Side-chain changes in an antibody Fv against a Salinimicrobium cupin protein

The starting design was an antibody Fv modelled against a cupin domain-containing protein from Salinimicrobium. Every structure and binding effect described here came from computation, not experiment.

Target: MLVKEIISELPTATKILVRKFEQEAGSHVLAIGLNKDVILKEHKSDIPARILVIKGAVTYIAGEKRTRLELFDEHIIPVGEYHAVQPHEDSIFLVIKK

Starting design: VH: QVQLQESGPGLVKPSETLSLTCTVSGFSMSDPDLHWVRQAPGKGLEWLGVIRGNTNTYYNTPFTSRLTISVDTSKNQFSLKLSSVTAADTAVYYCARDLFGPIEHWGQGTLVTVSS VL: EIVLTQSPDFQSVTPKEKVTITCRASQSVGHSLHWYQQKPDQSPKLLIKHYDALESGIPSRFSGSGSGTDFTLTINSLEAEDAATYYCQQDEDPLLTFGQGTKLEIK

Predicted starting complex, target first:
Amino acid sequence: MLVKEIISELPTATKILVRKFEQEAGSHVLAIGLNKDVILKEHKSDIPARILVIKGAVTYIAGEKRTRLELFDEHIIPVGEYHAVQPHEDSIFLVIKK
Amino acid sequence: QVQLQESGPGLVKPSETLSLTCTVSGFSMSDPDLHWVRQAPGKGLEWLGVIRGNTNTYYNTPFTSRLTISVDTSKNQFSLKLSSVTAADTAVYYCARDLFGPIEHWGQGTLVTVSS
Amino acid sequence: EIVLTQSPDFQSVTPKEKVTITCRASQSVGHSLHWYQQKPDQSPKLLIKHYDALESGIPSRFSGSGSGTDFTLTINSLEAEDAATYYCQQDEDPLLTFGQGTKLEIK
């Protein structure tokens, strides 16, 4: 179970945890785990994406804009927008790409 | 607008502690990502260290025993203290900020001379 | 520690020429390689981030390429205002490092 694997590794992870869900319809879903001390550093998406929090809480950071995402909050990631994700506790979120 | 301004003494005696302050505006101090970088006259950039999220500090290896970076959120200030200075510590000192990416915003720099 | 070695240390160049500066990392930094421009008596200025992404307001004559350990900054038609020192910098490792710098002067 991809998310359960992330949950088991999360308390001791020193790097981001990534699992990819294989999709028959061409959509891509990633599960990303961040230990409370691990930042998802600035990067961008080349295709439209959405972040959905399924455990914990994070802040989505795009330049000076900061958007707090609580459990089950979602946020659209525009194509080409450089962003980072800062966890406030051990967190898991999905990145859903079209 | 993000602004960073270094301040402190321009002259420090050998063996003493170099102490600088960076005053910041235009962003939240609750999650500071502040770097100190220096540049000796005619030399390249040297990264000194960073404080991330007001608690996590990382120091460049040669400085781990002498360098302290700290934050005072009530004053919108970050501090650098470098102990036991010598002439080799003469440099322009920059504070700088990242947004969990590369360093983007730099102060103007302040020259500190270590001399008797 | 990840050591970044730039080449050349110094180059005297003619306006309108193409200039290439290289940066080699002692171990892979993936895409976490950034370029800064520093003009005399000024603070460094972020030029290119994530190896190839031009910062807002930077002229299109600047470009970056590479990955892993080998990176290149290119100025396709040098202007007089491009006389500066250029630094590569990595943040793949929590201990950030800069290259030693490449100074460009106009002939």
């Amino acid at each position: 179970m991809l998310v359960k694997e992330i949950i088991s590794e999360l308390p001791t992870a020193t790097k981001i945890l990534v699992r990819k869900f294989e999709q028959e319809a061409g959509s891509h879903v990633l599960a990303i785990g961040l230990n409370k001390d691990v930042i998802l550093k600035e990067h961008k998406s080349d295709i439209p994406a959405r972040i959905l929090v399924i455990k914990g809480a994070v802040t989505y950071i795009a330049g000076e804009k900061r958007t707090r995402l609580e459990l089950f909050d979602e946020h659209i990631i525009p194509v080409g927008e450089y962003h980072a994700v800062q966890p406030h506790e051990d967190s898991i979120f999905l990145v859903i790409k079209k | 607008q993000v602004q960073l301004q270094e301040s402190g003494p321009g002259l420090v005696k050998p063996s003493e502690t170099l102490s600088l302050t960076c005053t910041v505006s235009g962003f939240s101090m609750s999650d500071p990502d502040l770097h100190w970088v220096r540049q000796a006259p005619g030399k390249g950039l040297e990264w000194l260290g960073v404080i991330r999220g007001n608690t996590n500090t990382y120091y460049n290896t040669p400085f781990t025993s002498r360098l302290t970076i700290s934050v005072d959120t009530s004053k919108n200030q970050f501090s650098l203290k470098l102990s036991s200075v010598t002439a080799a510590d003469t440099a322009v000192y920059y504070c700088a900020r990242d947004l969990f990416g590369p360093i983007e915003h730099w102060g103007q720099g302040t020259l500190v001379t270590v001399s008797s | 520690e990840i050591v970044l070695t730039q080449s050349p240390d110094f180059q005297s160049v003619t306006p309108k020429e193409k200039v290439t500066i290289t940066c080699r990392a002692s171990q892979s930094v993936g895409h976490s390689l950034h370029w800064y421009q520093q003009k005399p008596d000024q603070s460094p200025k972020l030029l290119i981030k994530h190896y190839d992404a031009l910062e807002s307001g930077i002229p299109s004559r600047f470009s970056g390429s590479g990955s892993g350990t080998d990176f290149t900054l290119t100025i396709n038609s040098l202007e007089a205002e491009d006389a500066a020192t250029y630094y590569c910098q990595q943040d793949e490792d929590p201990l950030l490092t800069f290259g030693q710098g490449t100074k460009l002067e106009i002939k």

Residues are numbered sequentially along each chain. Heavy-chain F100, in CDR-H3, lay against target I39, I61, A84 and Q86, its backbone hydrogen-bonded to that of target E42. Heavy-chain L99 rested on target G63, and heavy-chain D31 hydrogen-bonded to target Q86. Light-chain K49, H50 and A53 gathered around the target's loop residues E42 and Y82.

1. When heavy-chain P32Y+R97H was introduced, predicted binding improved. R97 had formed a salt bridge with target E64 but sat near the positive target R66; H97 held neither, and position 32 made no steady contact before or after. Elsewhere, heavy-chain R52 gained packing on target I39. Charge relief may have helped, but neither change was isolated. Both entered the working design.

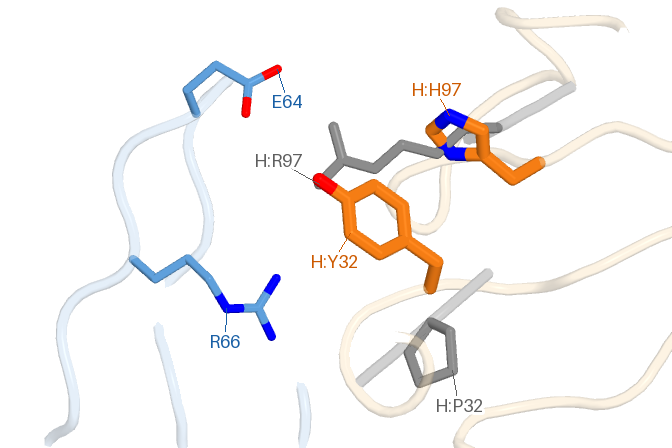
Heavy-chain P32Y+R97H near target E64 and R66, with old side chains gray, new ones orange and target residues blue. In every panel, a dashed line is a polar contact in that particular model; only those that persist from model to model count as bonds in the text.

2. The heavy-chain F100N variant performed far worse than the working design in the prediction. The phenyl ring had covered target I39, I61 and Q86, and with asparagine the antibody could not be placed reliably. A small polar amide probably could not replace a ring on this largely hydrophobic patch.

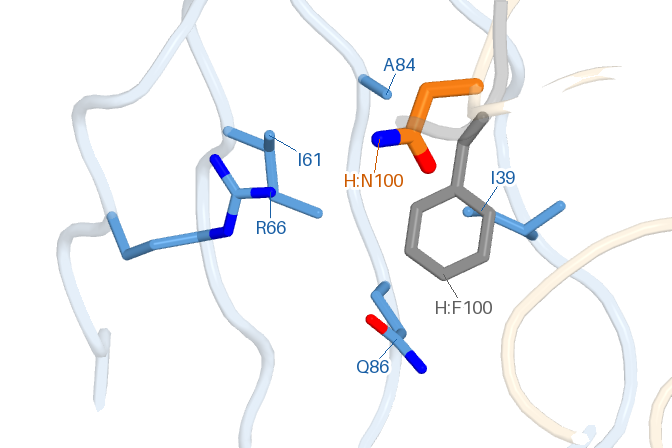
Heavy-chain F100N with target I39, I61, A84 and Q86.

3. With heavy-chain L99N, the antibody was expected to bind better. Leucine had only grazed target G63, R66 and A84, whereas asparagine hydrogen-bonded to R66 and the G63 backbone. This spot apparently rewarded an amide, which can both donate and accept hydrogen bonds. The change was kept.

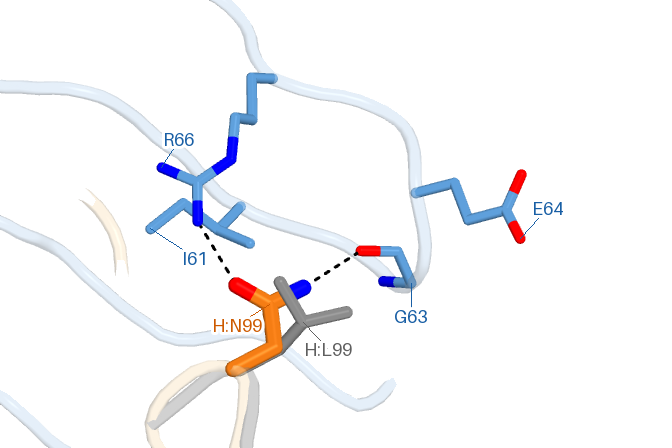
Heavy-chain L99N with target I61, G63, E64 and R66.

4. Heavy-chain N99L + light-chain K49S versus the working design gave a large predicted advantage to the working design. The variant removed both the amide that bonded to target G63 and R66 and the framework lysine that paired with target E42 and leaned on Y82. No dependable pose emerged, and the two losses could not be separated.

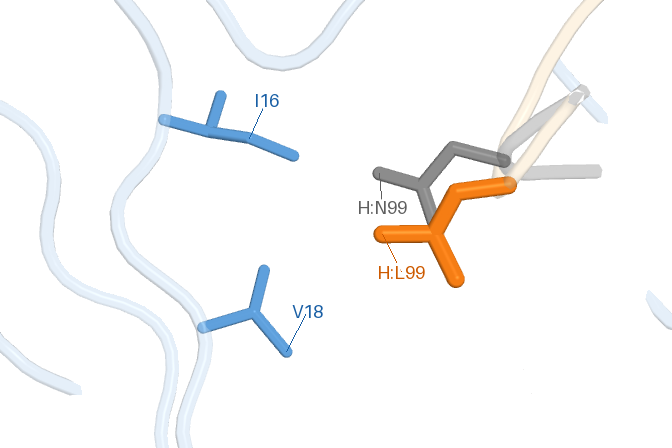
Heavy-chain N99L, with the old binder laid onto the new pose, near target I16 and V18.

5. In silico, heavy-chain N56K+H97R raised affinity. N56 had brushed target D37, while K56 had no steady partner in this model, nor did either residue at position 97. The contacts did not explain the gain. Both changes were carried forward, restoring the original arginine.

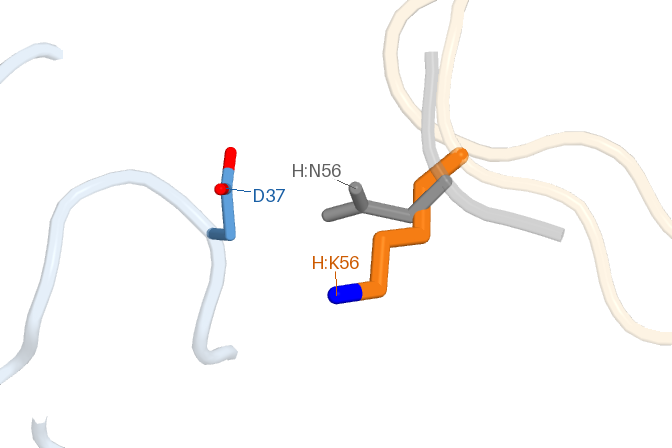
Heavy-chain N56K beside target D37.

6. The model estimated that heavy-chain G101S + light-chain S32Y boosted binding. Where glycine had skimmed target E42, S101 packed against target K41. Light-chain S32 had lacked a steady contact, but the longer tyrosine lay against target K41 and hydrogen-bonded to the K41 and E42 backbone. Heavy-chain Y32 also gained a hydrogen bond to target E64. A fuller grip on the K41 loop plausibly helped, and the pair was kept.

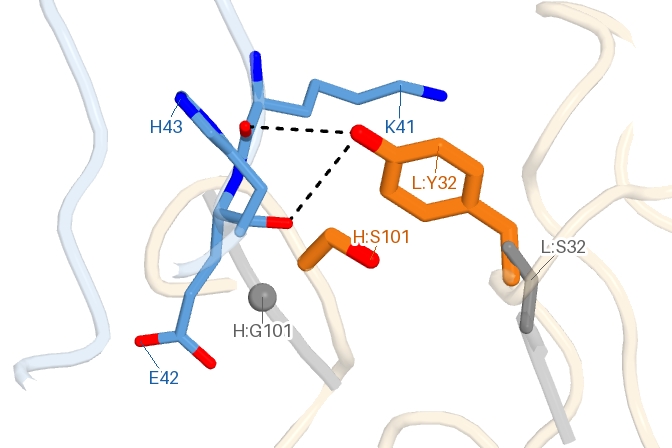
Heavy-chain G101S + light-chain S32Y with target K41, E42 and H43.

7. When heavy-chain N99S + light-chain H50G was introduced, predicted binding weakened sharply. Serine, probably too short, lost the hydrogen bonds to target G63 and R66. Glycine gave up histidine's hydrogen bond to target E42 and its packing on E42 and Y82. Heavy-chain R97 also lost the salt bridge it had by then regained with target E64.

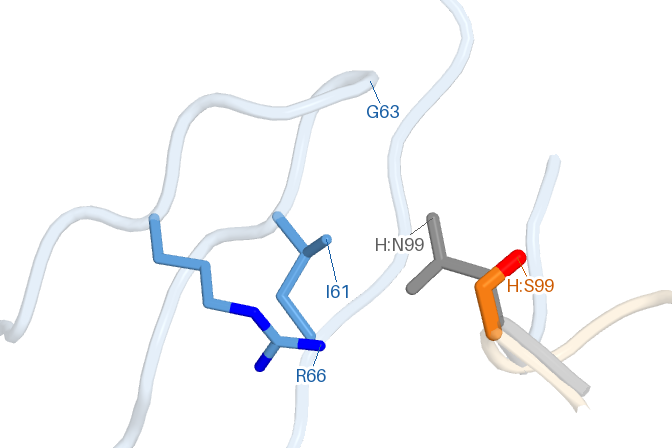
Heavy-chain N99S with target I61, G63 and R66.

8. The light-chain H50W variant was predicted to perform far worse than the working design. Tryptophan still lay against target E42 and Y82 but lacked the hydrogen bond to E42. Light-chain K49 lost its salt bridge to E42, and light-chain A53 left Y82, suggesting that the larger ring disturbed its neighbours.

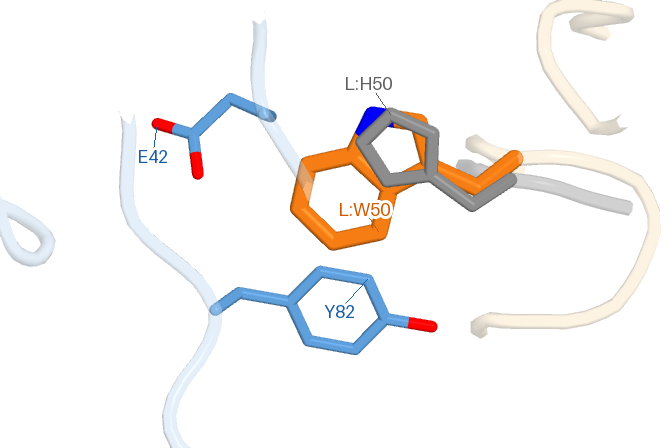
Light-chain H50W with target E42 and Y82.

9. With light-chain A53F, the antibody was expected to bind worse. Both side chains rested on target Y82, so the ring found no new partner, while heavy-chain K56 lost a contact it had acquired with target D37. The extra bulk may have shifted the fit.

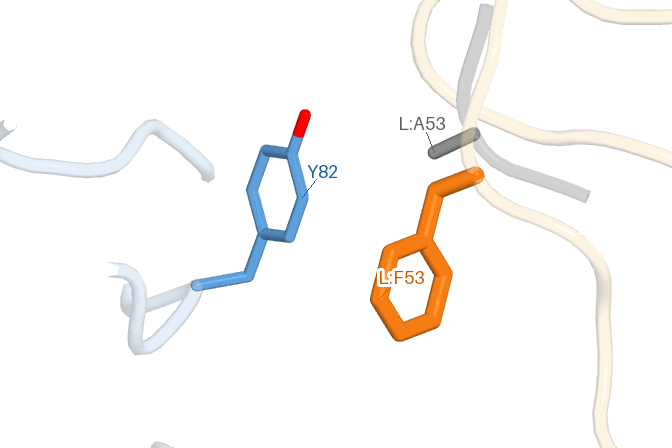
Light-chain A53F beside target Y82.

10. Heavy-chain D31L+N99G versus the working design came out in the working design's favour for computed binding. L31 kept aspartate's packing and backbone hydrogen bond with target R66. G99 lost the bonds to target G63 and R66, and heavy-chain Y32 let go of target E64. The missing amide was a plausible cause, though it was not isolated.

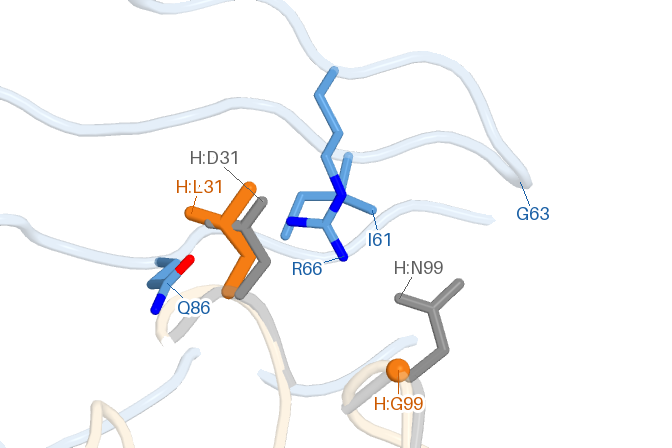
Heavy-chain D31L+N99G with target I61, G63, R66 and Q86.

11. In silico, heavy-chain F100Y+S101E greatly lowered affinity. F100 had sat on target I39, I61 and Q86, and S101 on target K41, but the variant had no trustworthy pose. Burying a hydroxyl or a carboxylate can be costly, so either change might have contributed.

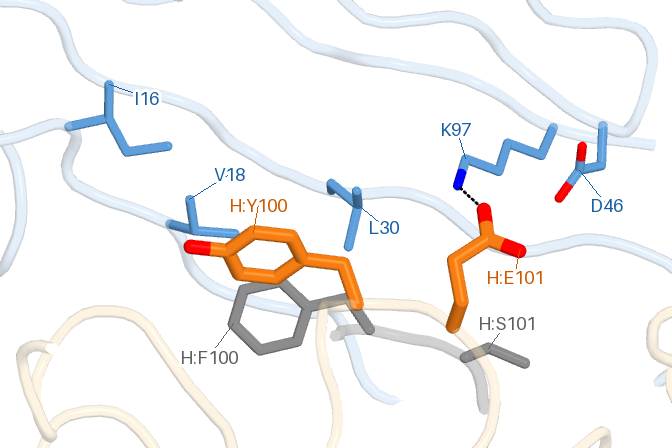
Heavy-chain F100Y+S101E, with the old binder laid onto the new pose, near target I16, V18, L30, D46 and K97.

12. The model estimated that light-chain H31D left binding about the same. Histidine had leaned on target H43, and aspartate made no lasting contact, so that packing seemed to matter little. The working design retained histidine.

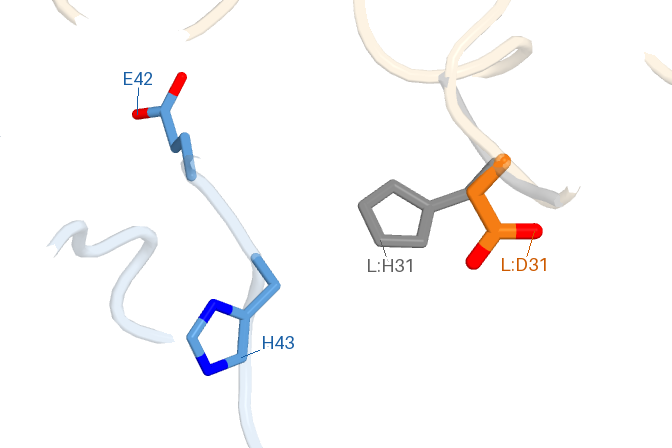
Light-chain H31D with target E42 and H43.

13. When heavy-chain Y32E was introduced, predicted binding weakened. Tyrosine had hydrogen-bonded to target E64 and R66 and packed along R66; glutamate offered only a salt bridge to R66. Heavy-chain contacts with target D37 and Q86 also lapsed, though some packing appeared elsewhere. A neutral polar ring probably suited these oppositely charged neighbours better than an acid.

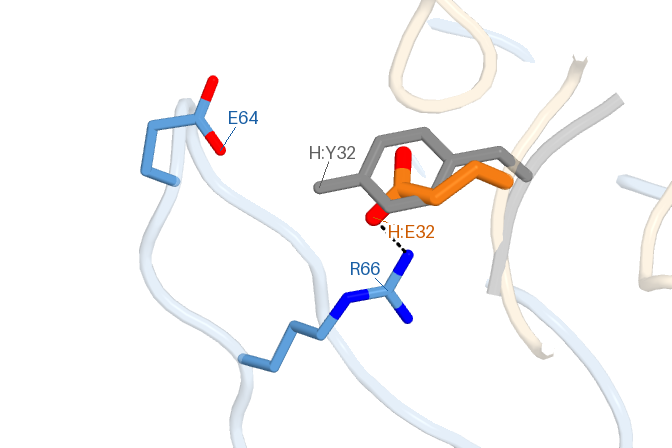
Heavy-chain Y32E with target E64 and R66.

14. The light-chain A53I variant performed worse than the working design in the model. Isoleucine touched target Y82 as alanine had, so the contacts offered no explanation. Together with variant 9, the result suggested a preference for a small side chain.

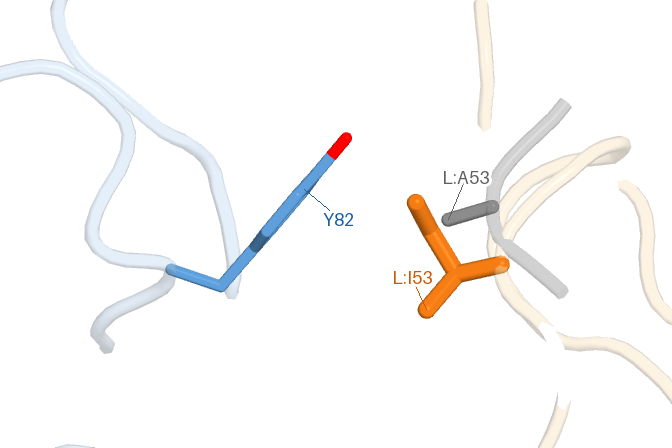
Light-chain A53I beside target Y82.

15. With light-chain P94D, the antibody was expected to bind better. Proline had made no steady contact, whereas aspartate formed a salt bridge with target K41, and light-chain D93 gained a backbone hydrogen bond to the same lysine. These apparently outweighed the new closeness of positive heavy-chain R52 to K41. The change joined the working design.

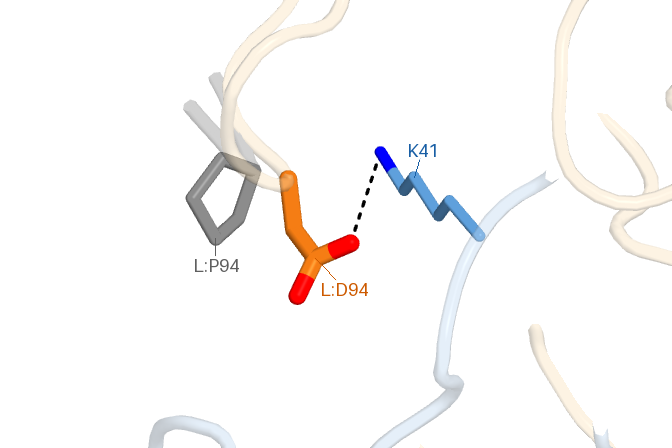
Light-chain P94D beside target K41.

16. Light-chain D91E versus the working design was roughly a tie in predicted binding. Both acids made a backbone hydrogen bond with target K41, which may explain why the extra length mattered little. Light-chain K49 gained packing on target Y82 without evident benefit, and aspartate stayed.

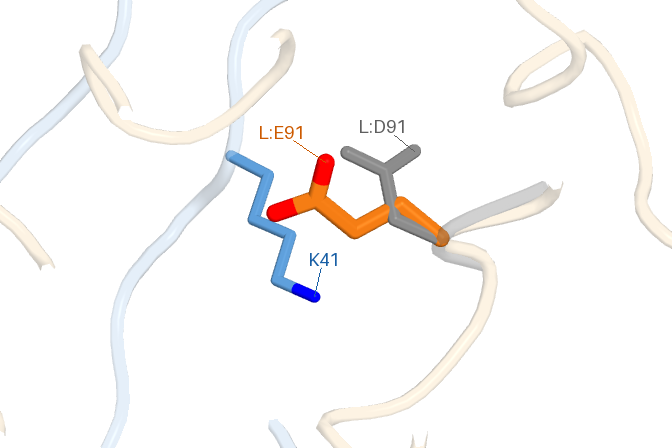
Light-chain D91E beside target K41.

17. In silico, heavy-chain F100V + light-chain H31K lowered affinity steeply. The changes removed the phenyl ring from target I39, I61 and Q86 and the histidine from target H43, leaving no reliable pose. Since light-chain position 31 had tolerated aspartate, the missing phenyl ring was the likelier cause, although lysine was never tested alone.

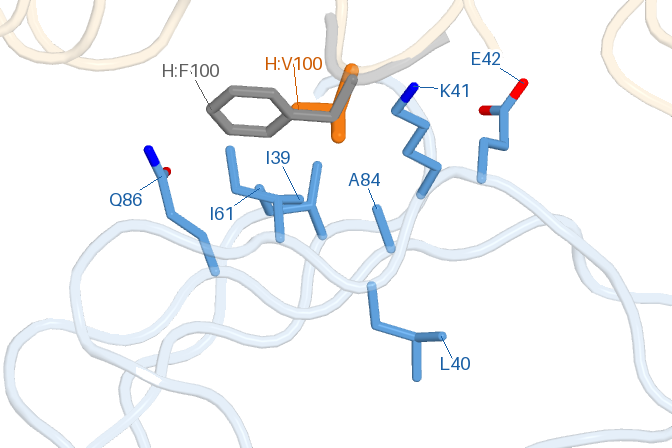
Heavy-chain F100V with target I39, E42, I61, A84 and Q86.

18. The model estimated that heavy-chain S30H + light-chain D91W diminished binding. The positions kept their backbone hydrogen bonds to target Q86 and K41, respectively, and tryptophan added packing on K41. However, heavy-chain Y32 lost its bond to target R66, and heavy-chain R52 and K56 parted from target D37. Bulk at either site may have displaced them.

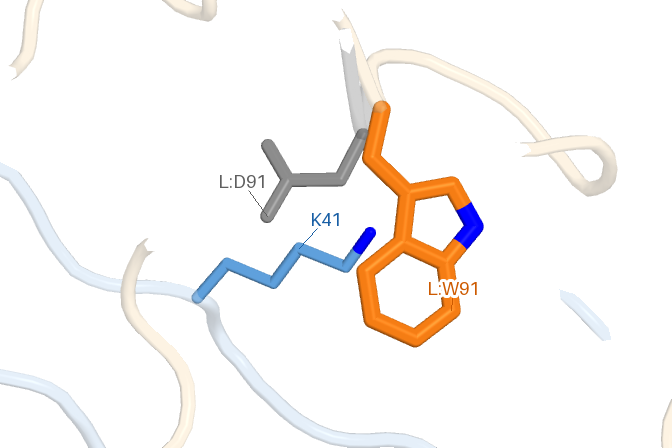
Light-chain D91W beside target K41.

The best design overall was variant 15, which carried heavy-chain P32Y+N56K+L99N+G101S and light-chain S32Y+P94D. It was predicted to bind far better than the start, and its interface was modelled with confidence.

Final design: VH: QVQLQESGPGLVKPSETLSLTCTVSGFSMSDYDLHWVRQAPGKGLEWLGVIRGNTKTYYNTPFTSRLTISVDTSKNQFSLKLSSVTAADTAVYYCARDNFSPIEHWGQGTLVTVSS VL: EIVLTQSPDFQSVTPKEKVTITCRASQSVGHYLHWYQQKPDQSPKLLIKHYDALESGIPSRFSGSGSGTDFTLTINSLEAEDAATYYCQQDEDDLLTFGQGTKLEIK

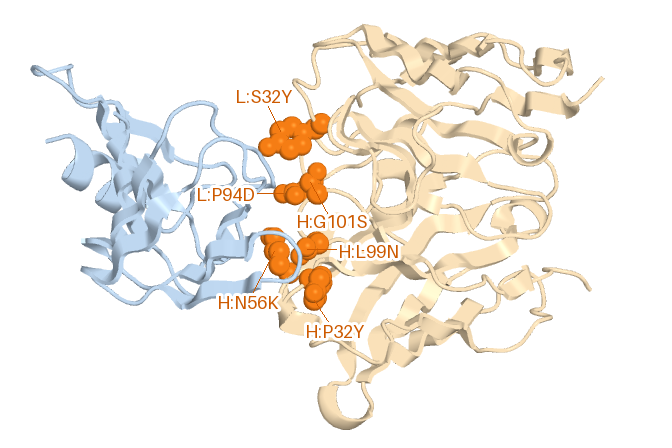
The final complex, with the target pale blue, the binder pale orange and side chains that differ from the start as orange spheres.

The predictions favoured a hydrophobic anchor surrounded by polar partners. On the heavy chain, that meant phenylalanine at 100 over target I39 and I61, asparagine at 99 for target G63 and R66, and tyrosine at 32 spanning target E64 and R66. Target K41 was best served by an acid at light-chain 94, along with light-chain Y32 and heavy-chain S101, which were tested only together. Around target E42 and Y82, the preferred light-chain set was a positive K49, a hydrogen-bonding H50 and a small A53.

The predictions disfavoured replacing heavy-chain F100, putting an acid at heavy-chain 32, or enlarging light-chain 50 or 53, as well as every combination that removed heavy-chain N99. Added bulk tended to fare poorly unless it brought a new hydrogen bond or a complementary charge.